How does a small helical protein grip a surface built largely from loops, where charged side chains lie among cysteines, exposed backbone and a few nonpolar groups? That is the problem posed by this site on the vanillate O-demethylase ferredoxin subunit from Actinomycetes.

Target sequence: MTEHAPASFEIELRRTGVVRVVPADRTALEIVRQELPHAEFNCLQGECGACVATVLDGIPDHRDTVLSQRARDAGKRVILCVSRSLTPRLAVDL

Starting minibinder, 63 residues: GPLTLAEYRRYGRRLVRQDPRLREIVRAAKAGEISMVEVQRRVRRILGAERRAQFMAYLLKQL

This is the structural model for those sequences.
């Protein structure tokens, strides 16, 4: 049983080395789009996968319904519009 | 109303069945030959936004 979700975490966009805070009241996708205005999205509900990113470091806090359980356990993908991070920083291949 | 996950996947499968370019993208992604960024770049040249989401839902089931 998780007592608390992280209130904030850092997301690192590894292709440029940019690091930004994702506040508790914002999605990772919202923050990423401030840096990458063309980042893909569609449903914004964690159901379609358009906002998927590859995780290079850190452990995602998965809140989507589109990844398989095996994919969630492997931790190599994250659905930016709903998922967060269990570690203080999540590095993604963007 | 909005599409369900099953509908996204079903429509994505239909797109892939009918377009060899999309089939090649799926093959390359499953083989680890292209990144998700590269997948999105290629798919953007072929499909509009809604169909890209349908494709991605299908692809993620395959990975």
């Amino acid at each position: 049983m998780t007592e608390h979700a992280p209130a904030s975490f850092e997301i690192e966009l590894r292709r440029t080395g940019v690091v930004r805070v994702v506040p508790a009241d914002r999605t990772a996708l919202e923050i990423v789009r401030q840096e990458l205005p063309h980042a893909e999205f569609n449903c914004l509900q964690g159901e379609c996968g358009a906002c998927v990113a590859t995780v290079l470091d850190g452990i995602p806090d998965h809140r989507d319904t589109v990844l398989s359980q095996r994919a969630r356990d492997a931790g190599k993908r994250v659905i930016l519009c709903v998922s967060r991070s269990l570690t203080p920083r999540l590095a993604v291949d963007l | 109303g909005p599409l369900t996950l099953a509908e996204y996947r079903r429509y994505g499968r239909r797109l892939v069945r009918q377009d060899p370019r999309l089939r090649e993208i799926v093959r390359a992604a499953k083989a680890g030959e292209i990144s998700m960024v590269e997948v999105q770049r290629r798919v953007r040249r072929i499909l509009g936004a809604e169909r890209r989401a349908q494709f991605m839902a299908y692809l993620l089931k395959q990975l």

Every structure here is computed, and every binding outcome is inferred from those structures, not measured. Each round alters the best design so far, called the reference. The first reference is the starting design, which has no reliably predicted position on the target.

## Round 1

How does the binder fare with lysine in place of Leu3 and isoleucine in place of Leu60? Binding is likely impaired relative to the reference. The swaps add charge to the opening loop and reshape a helix 4 side chain, but neither design docks convincingly, so contacts offer no explanation.

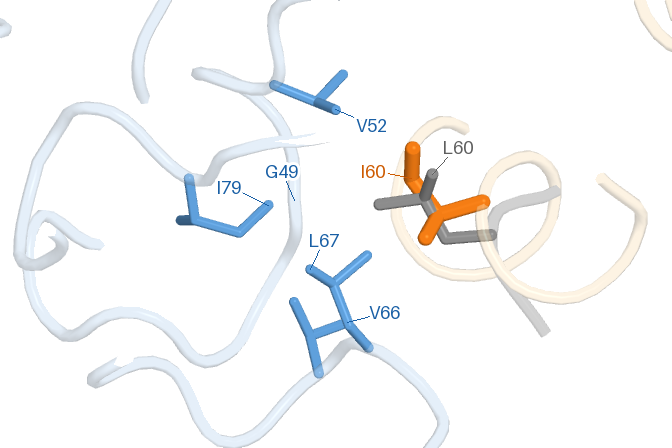
Isoleucine in place of Leu60, with the old side chain gray, the new one orange, and target Gly49, Val52, Val66, Leu67 and Ile79 blue. Throughout, dashed lines are the polar contacts of just the one model drawn; the description keeps to bonds found in a majority of the models.

## Round 2

What does arginine in place of Tyr8 do to target engagement? It probably weakens it. Helix 1 trades an aromatic ring for a positive charge, still without a dependable pose to interpret.

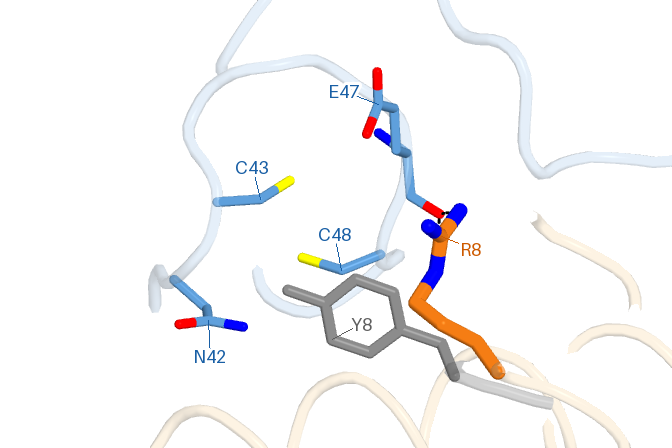
Arginine in place of Tyr8, with target Asn42, Cys43, Glu47 and Cys48.

## Round 3

Does binding improve with leucine in place of Tyr8 and glutamine in place of Leu63? No, it is predicted to decline. With helix 1 and the tail changed together and placement still uncertain, neither swap can be singled out.

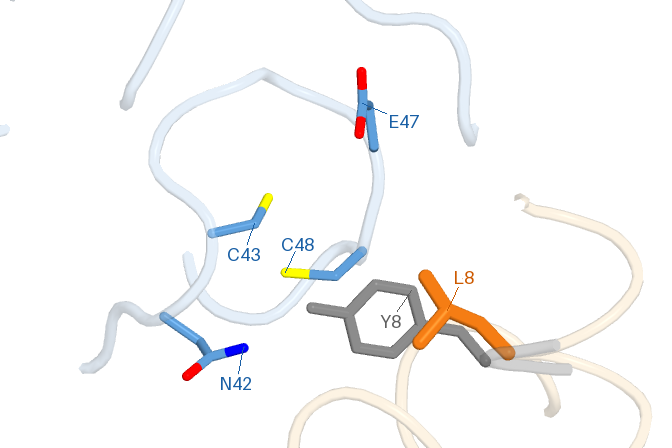
Leucine in place of Tyr8, with target Asn42, Cys43, Glu47 and Cys48.

## Round 4

Would lysine in place of Ala53 and leucine in place of Ala57 destabilise the complex? Yes, it is likely destabilised. Both swaps enlarge small helix 4 residues, though no trustworthy pose shows whether bulk is the cause.

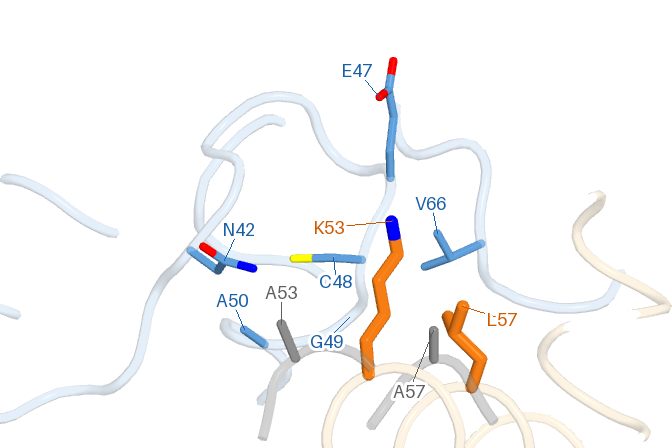
Lysine in place of Ala53 and leucine in place of Ala57, with target Asn42, Cys48 and Ala50.

## Round 5

What should we expect from lysine in place of Gln40? Binding is likely much improved relative to the reference. The previously unsettled binder now docks, with Lys40 on helix 3 lying against target Glu40 and Val52 and hydrogen bonding to the backbone of target Ala50 and Val52. Lysine's long stem and charged tip plausibly suit a spot that offers both nonpolar surface and backbone oxygens. This design becomes the reference.

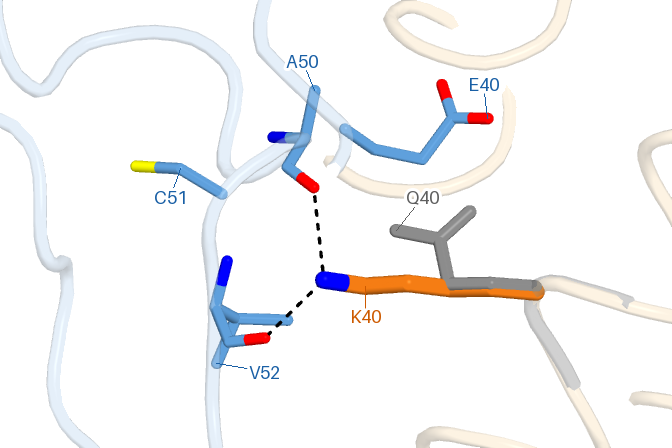
Lysine in place of Gln40, with target Glu40, Ala50, Cys51 and Val52.

## Round 6

How does engagement respond to isoleucine in place of Lys40 and glutamate in place of Leu63? It is probably far weaker, and the pose becomes unreliable. Isoleucine's side chain cannot make lysine's hydrogen bonds, whereas Leu63 only grazes target Arg77. That makes position 40 the likelier cause, although the swaps are not separated.

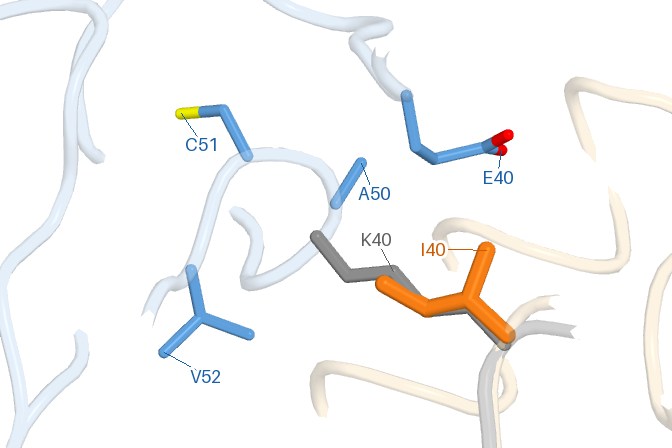
Isoleucine in place of Lys40, with target Glu40, Ala50, Cys51 and Val52.

## Round 7

Is binding better with glutamate in place of Arg13? No, predicted binding declines sharply. Neither residue keeps a contact with the target, yet binder Tyr8 loses its packing against target Glu47. The charge reversal may act indirectly, by disturbing helix 1, which carries both binder positions.

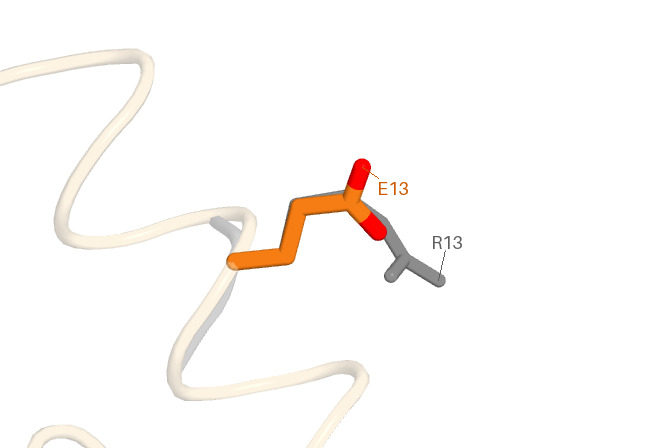
Glutamate in place of Arg13, with no target residue near enough to draw.

## Round 8

Would arginine in place of Tyr8 and lysine in place of Glu33 destabilise the complex? No, it is likely stabilised. Tyr8 rests against target Glu47 and Cys48, while arginine keeps the cysteine contact and forms a salt bridge with the glutamate. Binder position 33, in a loop, makes no lasting contact either way.

The salt bridge is an appealing explanation, but the swaps share the credit, and both join Lys40 in the reference. The same arginine loses ground in round 2, perhaps because it helps only once the binder is docked.

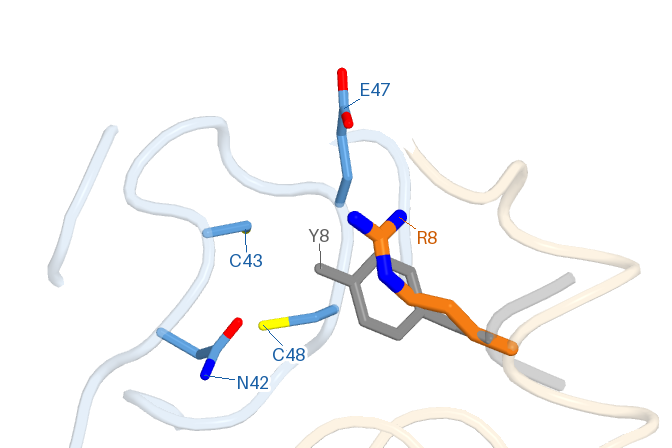
Arginine in place of Tyr8, with target Asn42, Cys43, Glu47 and Cys48.

## Round 9

What is the outlook for aspartate in place of Val37 and valine in place of Ala57? Binding is likely severely impaired, and no clear pose survives. In the reference, Val37 on helix 3 leans on target Arg15, while Ala57 nestles against target Cys48, their backbones hydrogen bonded. A branched valine may crowd that close approach, or aspartate may pack poorly.

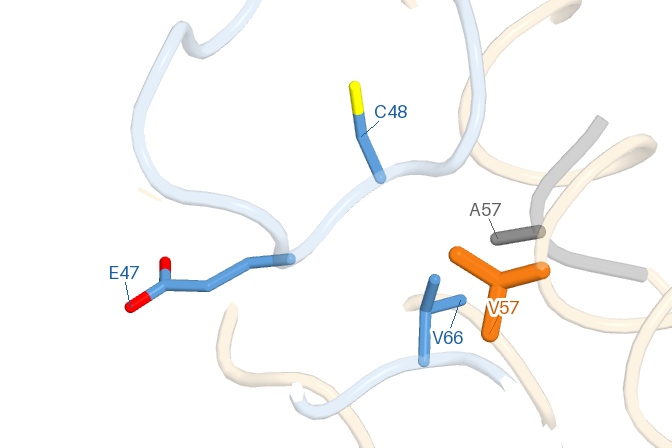
Valine in place of Ala57, with target Glu47, Cys48 and Val66.

## Round 10

What happens to engagement with arginine in place of Val37 and phenylalanine in place of Ala53? It is probably much weaker. Arg37 still meets target Arg15, but brings like charges together. Phe53 keeps alanine's contact with target Asn42 and exchanges target Cys48 for Ala50.

Elsewhere, binder Arg8 gives up its salt bridge and cysteine contact for a hydrogen bond to the backbone of target Glu47, and binder Ser35 leaves target Arg15 for Thr54 and Asp93. Repulsion, bulk or both may be shifting the interface.

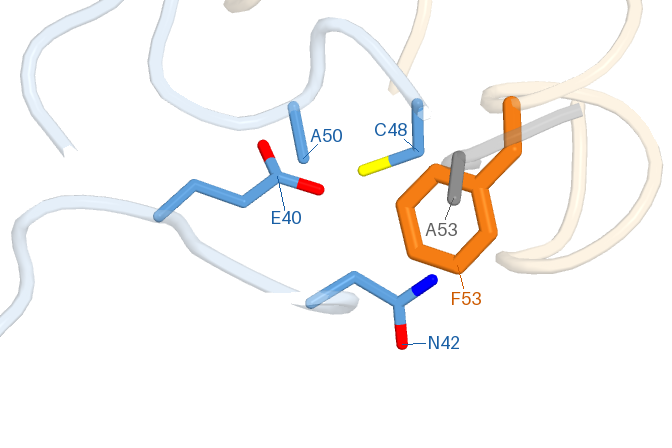
Phenylalanine in place of Ala53, with target Glu40, Asn42, Cys48 and Ala50.

## Round 11

Do phenylalanine in place of Leu5 and isoleucine in place of Val37 improve binding? No, it is expected to fall steeply. Position 5 on helix 1 still touches target Val66, and Ile37 reaches target Leu94 as well as Arg15. Binder Arg9, however, loses its hydrogen bond to the backbone of target Val66. Despite the added contact, the larger side chains may fit less well.

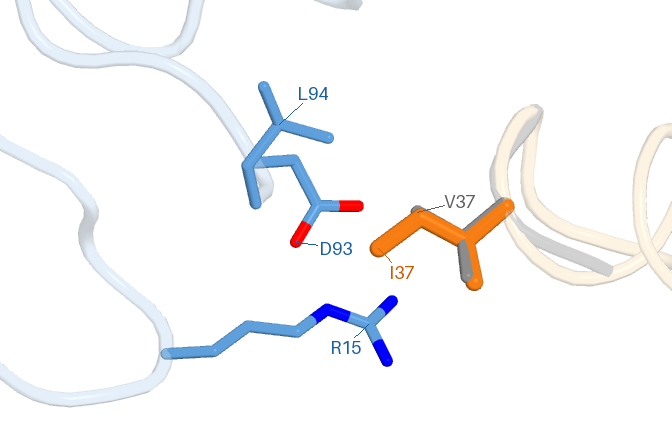
Isoleucine in place of Val37, with target Arg15, Asp93 and Leu94.

## Round 12

Would glutamine in place of Met36 make the complex less stable? Yes, it is likely greatly destabilised. Methionine on helix 3 packs against target Val52, whereas glutamine merely brushes target Val52, Thr54 and Arg77. A polar amide seems a poor partner for valine, and closer contact between binder Leu63 and target Arg77 does not compensate.

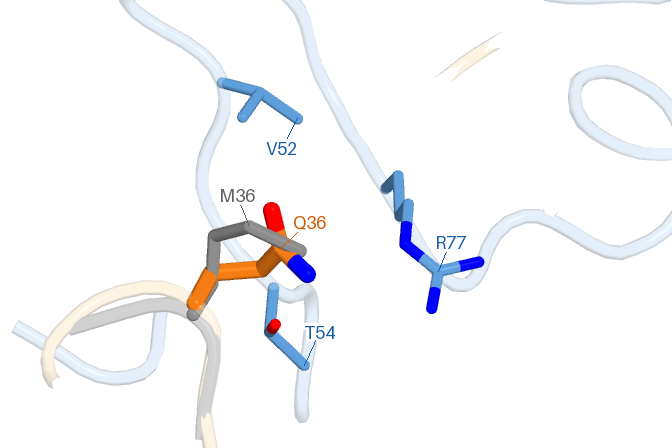
Glutamine in place of Met36, with target Val52, Thr54 and Arg77.

## Round 13

How does a design with leucine in place of Lys40 and isoleucine in place of Met56 compare with the reference? Binding is likely far poorer, and docking becomes uncertain. Leucine lacks the tip that bonds to the target backbone, echoing round 6, but disturbing the packing of Met56, on helix 4, against target Ala50 may also matter.

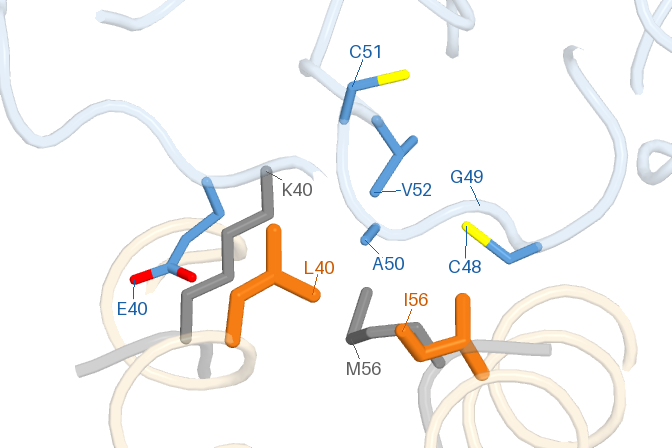
Leucine in place of Lys40 and isoleucine in place of Met56, with target Glu40, Ala50 and Val52.

## Round 14

What do asparagine in place of Ala53 and histidine in place of Leu63 mean for engagement? It is probably far weaker, with no settled pose. Ala53 fits against target Asn42 and Cys48, while Leu63 hardly reaches target Arg77, so crowding at position 53 is the more plausible, though unproven, cause.

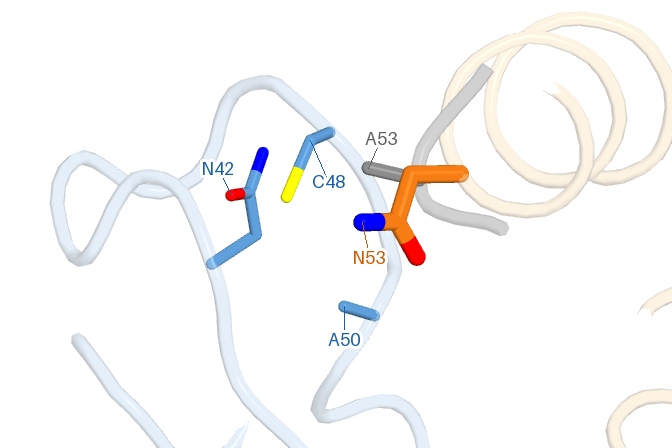
Asparagine in place of Ala53, with target Asn42, Cys48 and Ala50.

## Round 15

Does binding gain from tyrosine in place of Leu5 and threonine in place of Arg8? No, a large decline is predicted. Tyr5 keeps leucine's contact with target Val66 and adds a hydrogen bond to its backbone, while binder Arg9 loses its own. Thr8 holds neither target Glu47 nor Cys48, presumably being too short, though either swap could contribute.

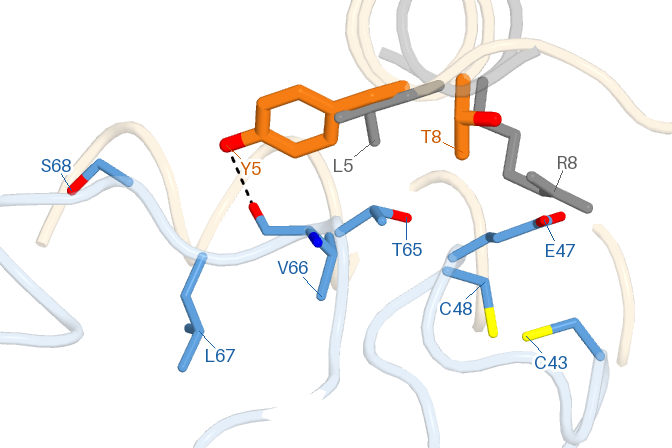
Tyrosine in place of Leu5 and threonine in place of Arg8, with target Glu47, Cys48 and Val66.

## Round 16

Would glutamine in place of Arg9 destabilise the complex? No, stability likely stays about the same. The hydrogen bond from helix 1 to the backbone of target Val66 disappears, and glutamine finds no regular partner. That bond therefore seems dispensable, and its loss alone is unlikely to explain rounds 11 and 15. The reference keeps Arg9.

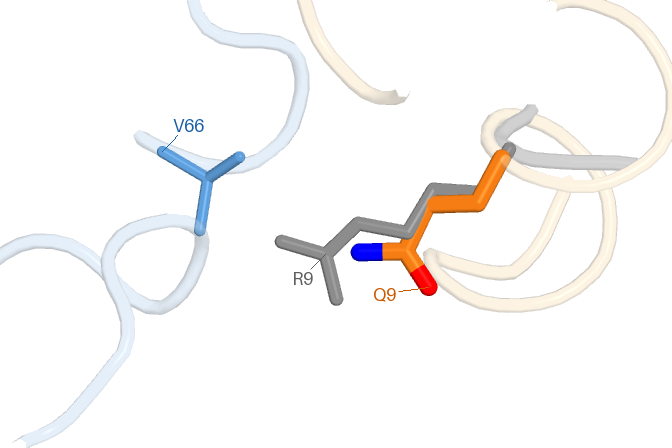
Glutamine in place of Arg9, with target Val66.

## Round 17

What follows from alanine in place of Val37 and glutamine in place of Lys40? Binding is likely heavily impaired, and the binder has no assured placement. Alanine trims the side chain that meets target Arg15, while glutamine undoes round 5. Losing lysine's bonds to target Ala50 and Val52 could be explanation enough.

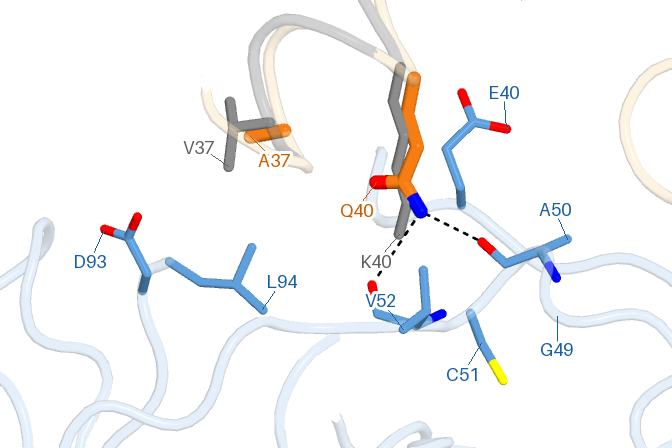
Alanine in place of Val37 and glutamine in place of Lys40, with target Ala50, Val52, Asp93 and Leu94.

## Round 18

How does asparagine in place of Arg8 affect engagement? It is probably much weaker. The short, neutral amide loses both the salt bridge to target Glu47 and the packing on target Cys48. Made alone, this swap suggests that arginine's reach, charge or both matter here.

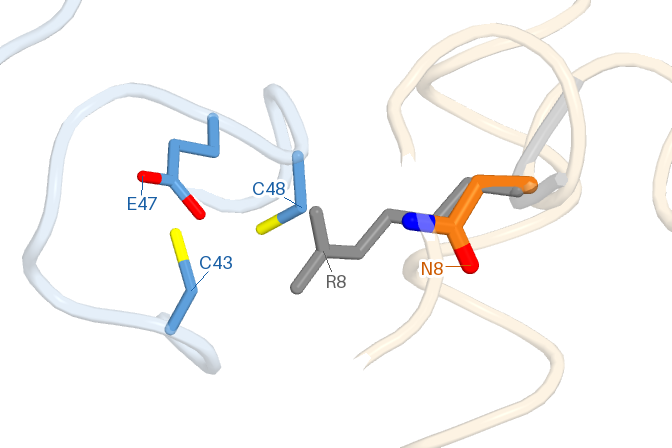
Asparagine in place of Arg8, with target Cys43, Glu47 and Cys48.

## What the target wants

The best design comes from round 8, with arginine in place of Tyr8, lysine in place of Glu33 and lysine in place of Gln40. It is predicted to bind far better than the start, through a confidently modelled interface.

Final sequence: GPLTLAERRRYGRRLVRQDPRLREIVRAAKAGKISMVEVKRRVRRILGAERRAQFMAYLLKQL

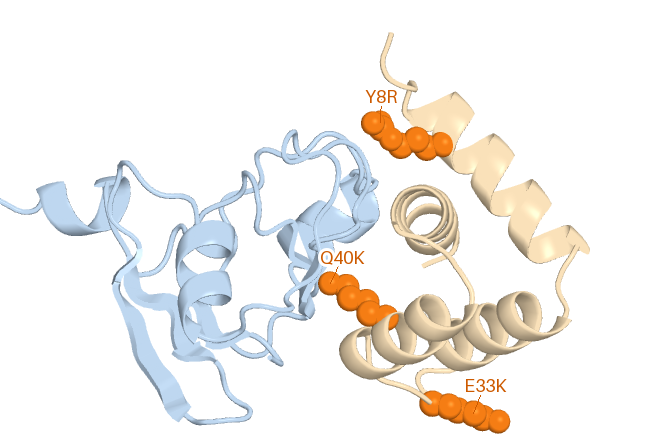
The final complex, with the target pale blue, the binder pale orange and the changed side chains as orange spheres.

The predictions favor lysine at binder position 40, bonding to the backbone of target Ala50 and Val52. With that in place, they favor arginine at 8, pairing with target Glu47, and nonpolar methionine at 36, covering target Val52. Paired swaps suggest, less firmly, keeping alanines at 53 and 57 beside target Cys48, along with the nonpolar Leu5, Val37 and Met56. Binder Arg44 and Arg52 also form salt bridges with target Glu40, and binder Leu60 lies across target Gly49, Val52, Val66 and Leu67, though no round isolates their contributions.

The predictions disfavor replacing the binder's Lys40, shortening Arg8, putting an amide at 36 or reversing the charge of Arg13, even though it lies off the interface. Designs with extra bulk at 5, 37, 53 or 57 also fare poorly, even when they gain a contact.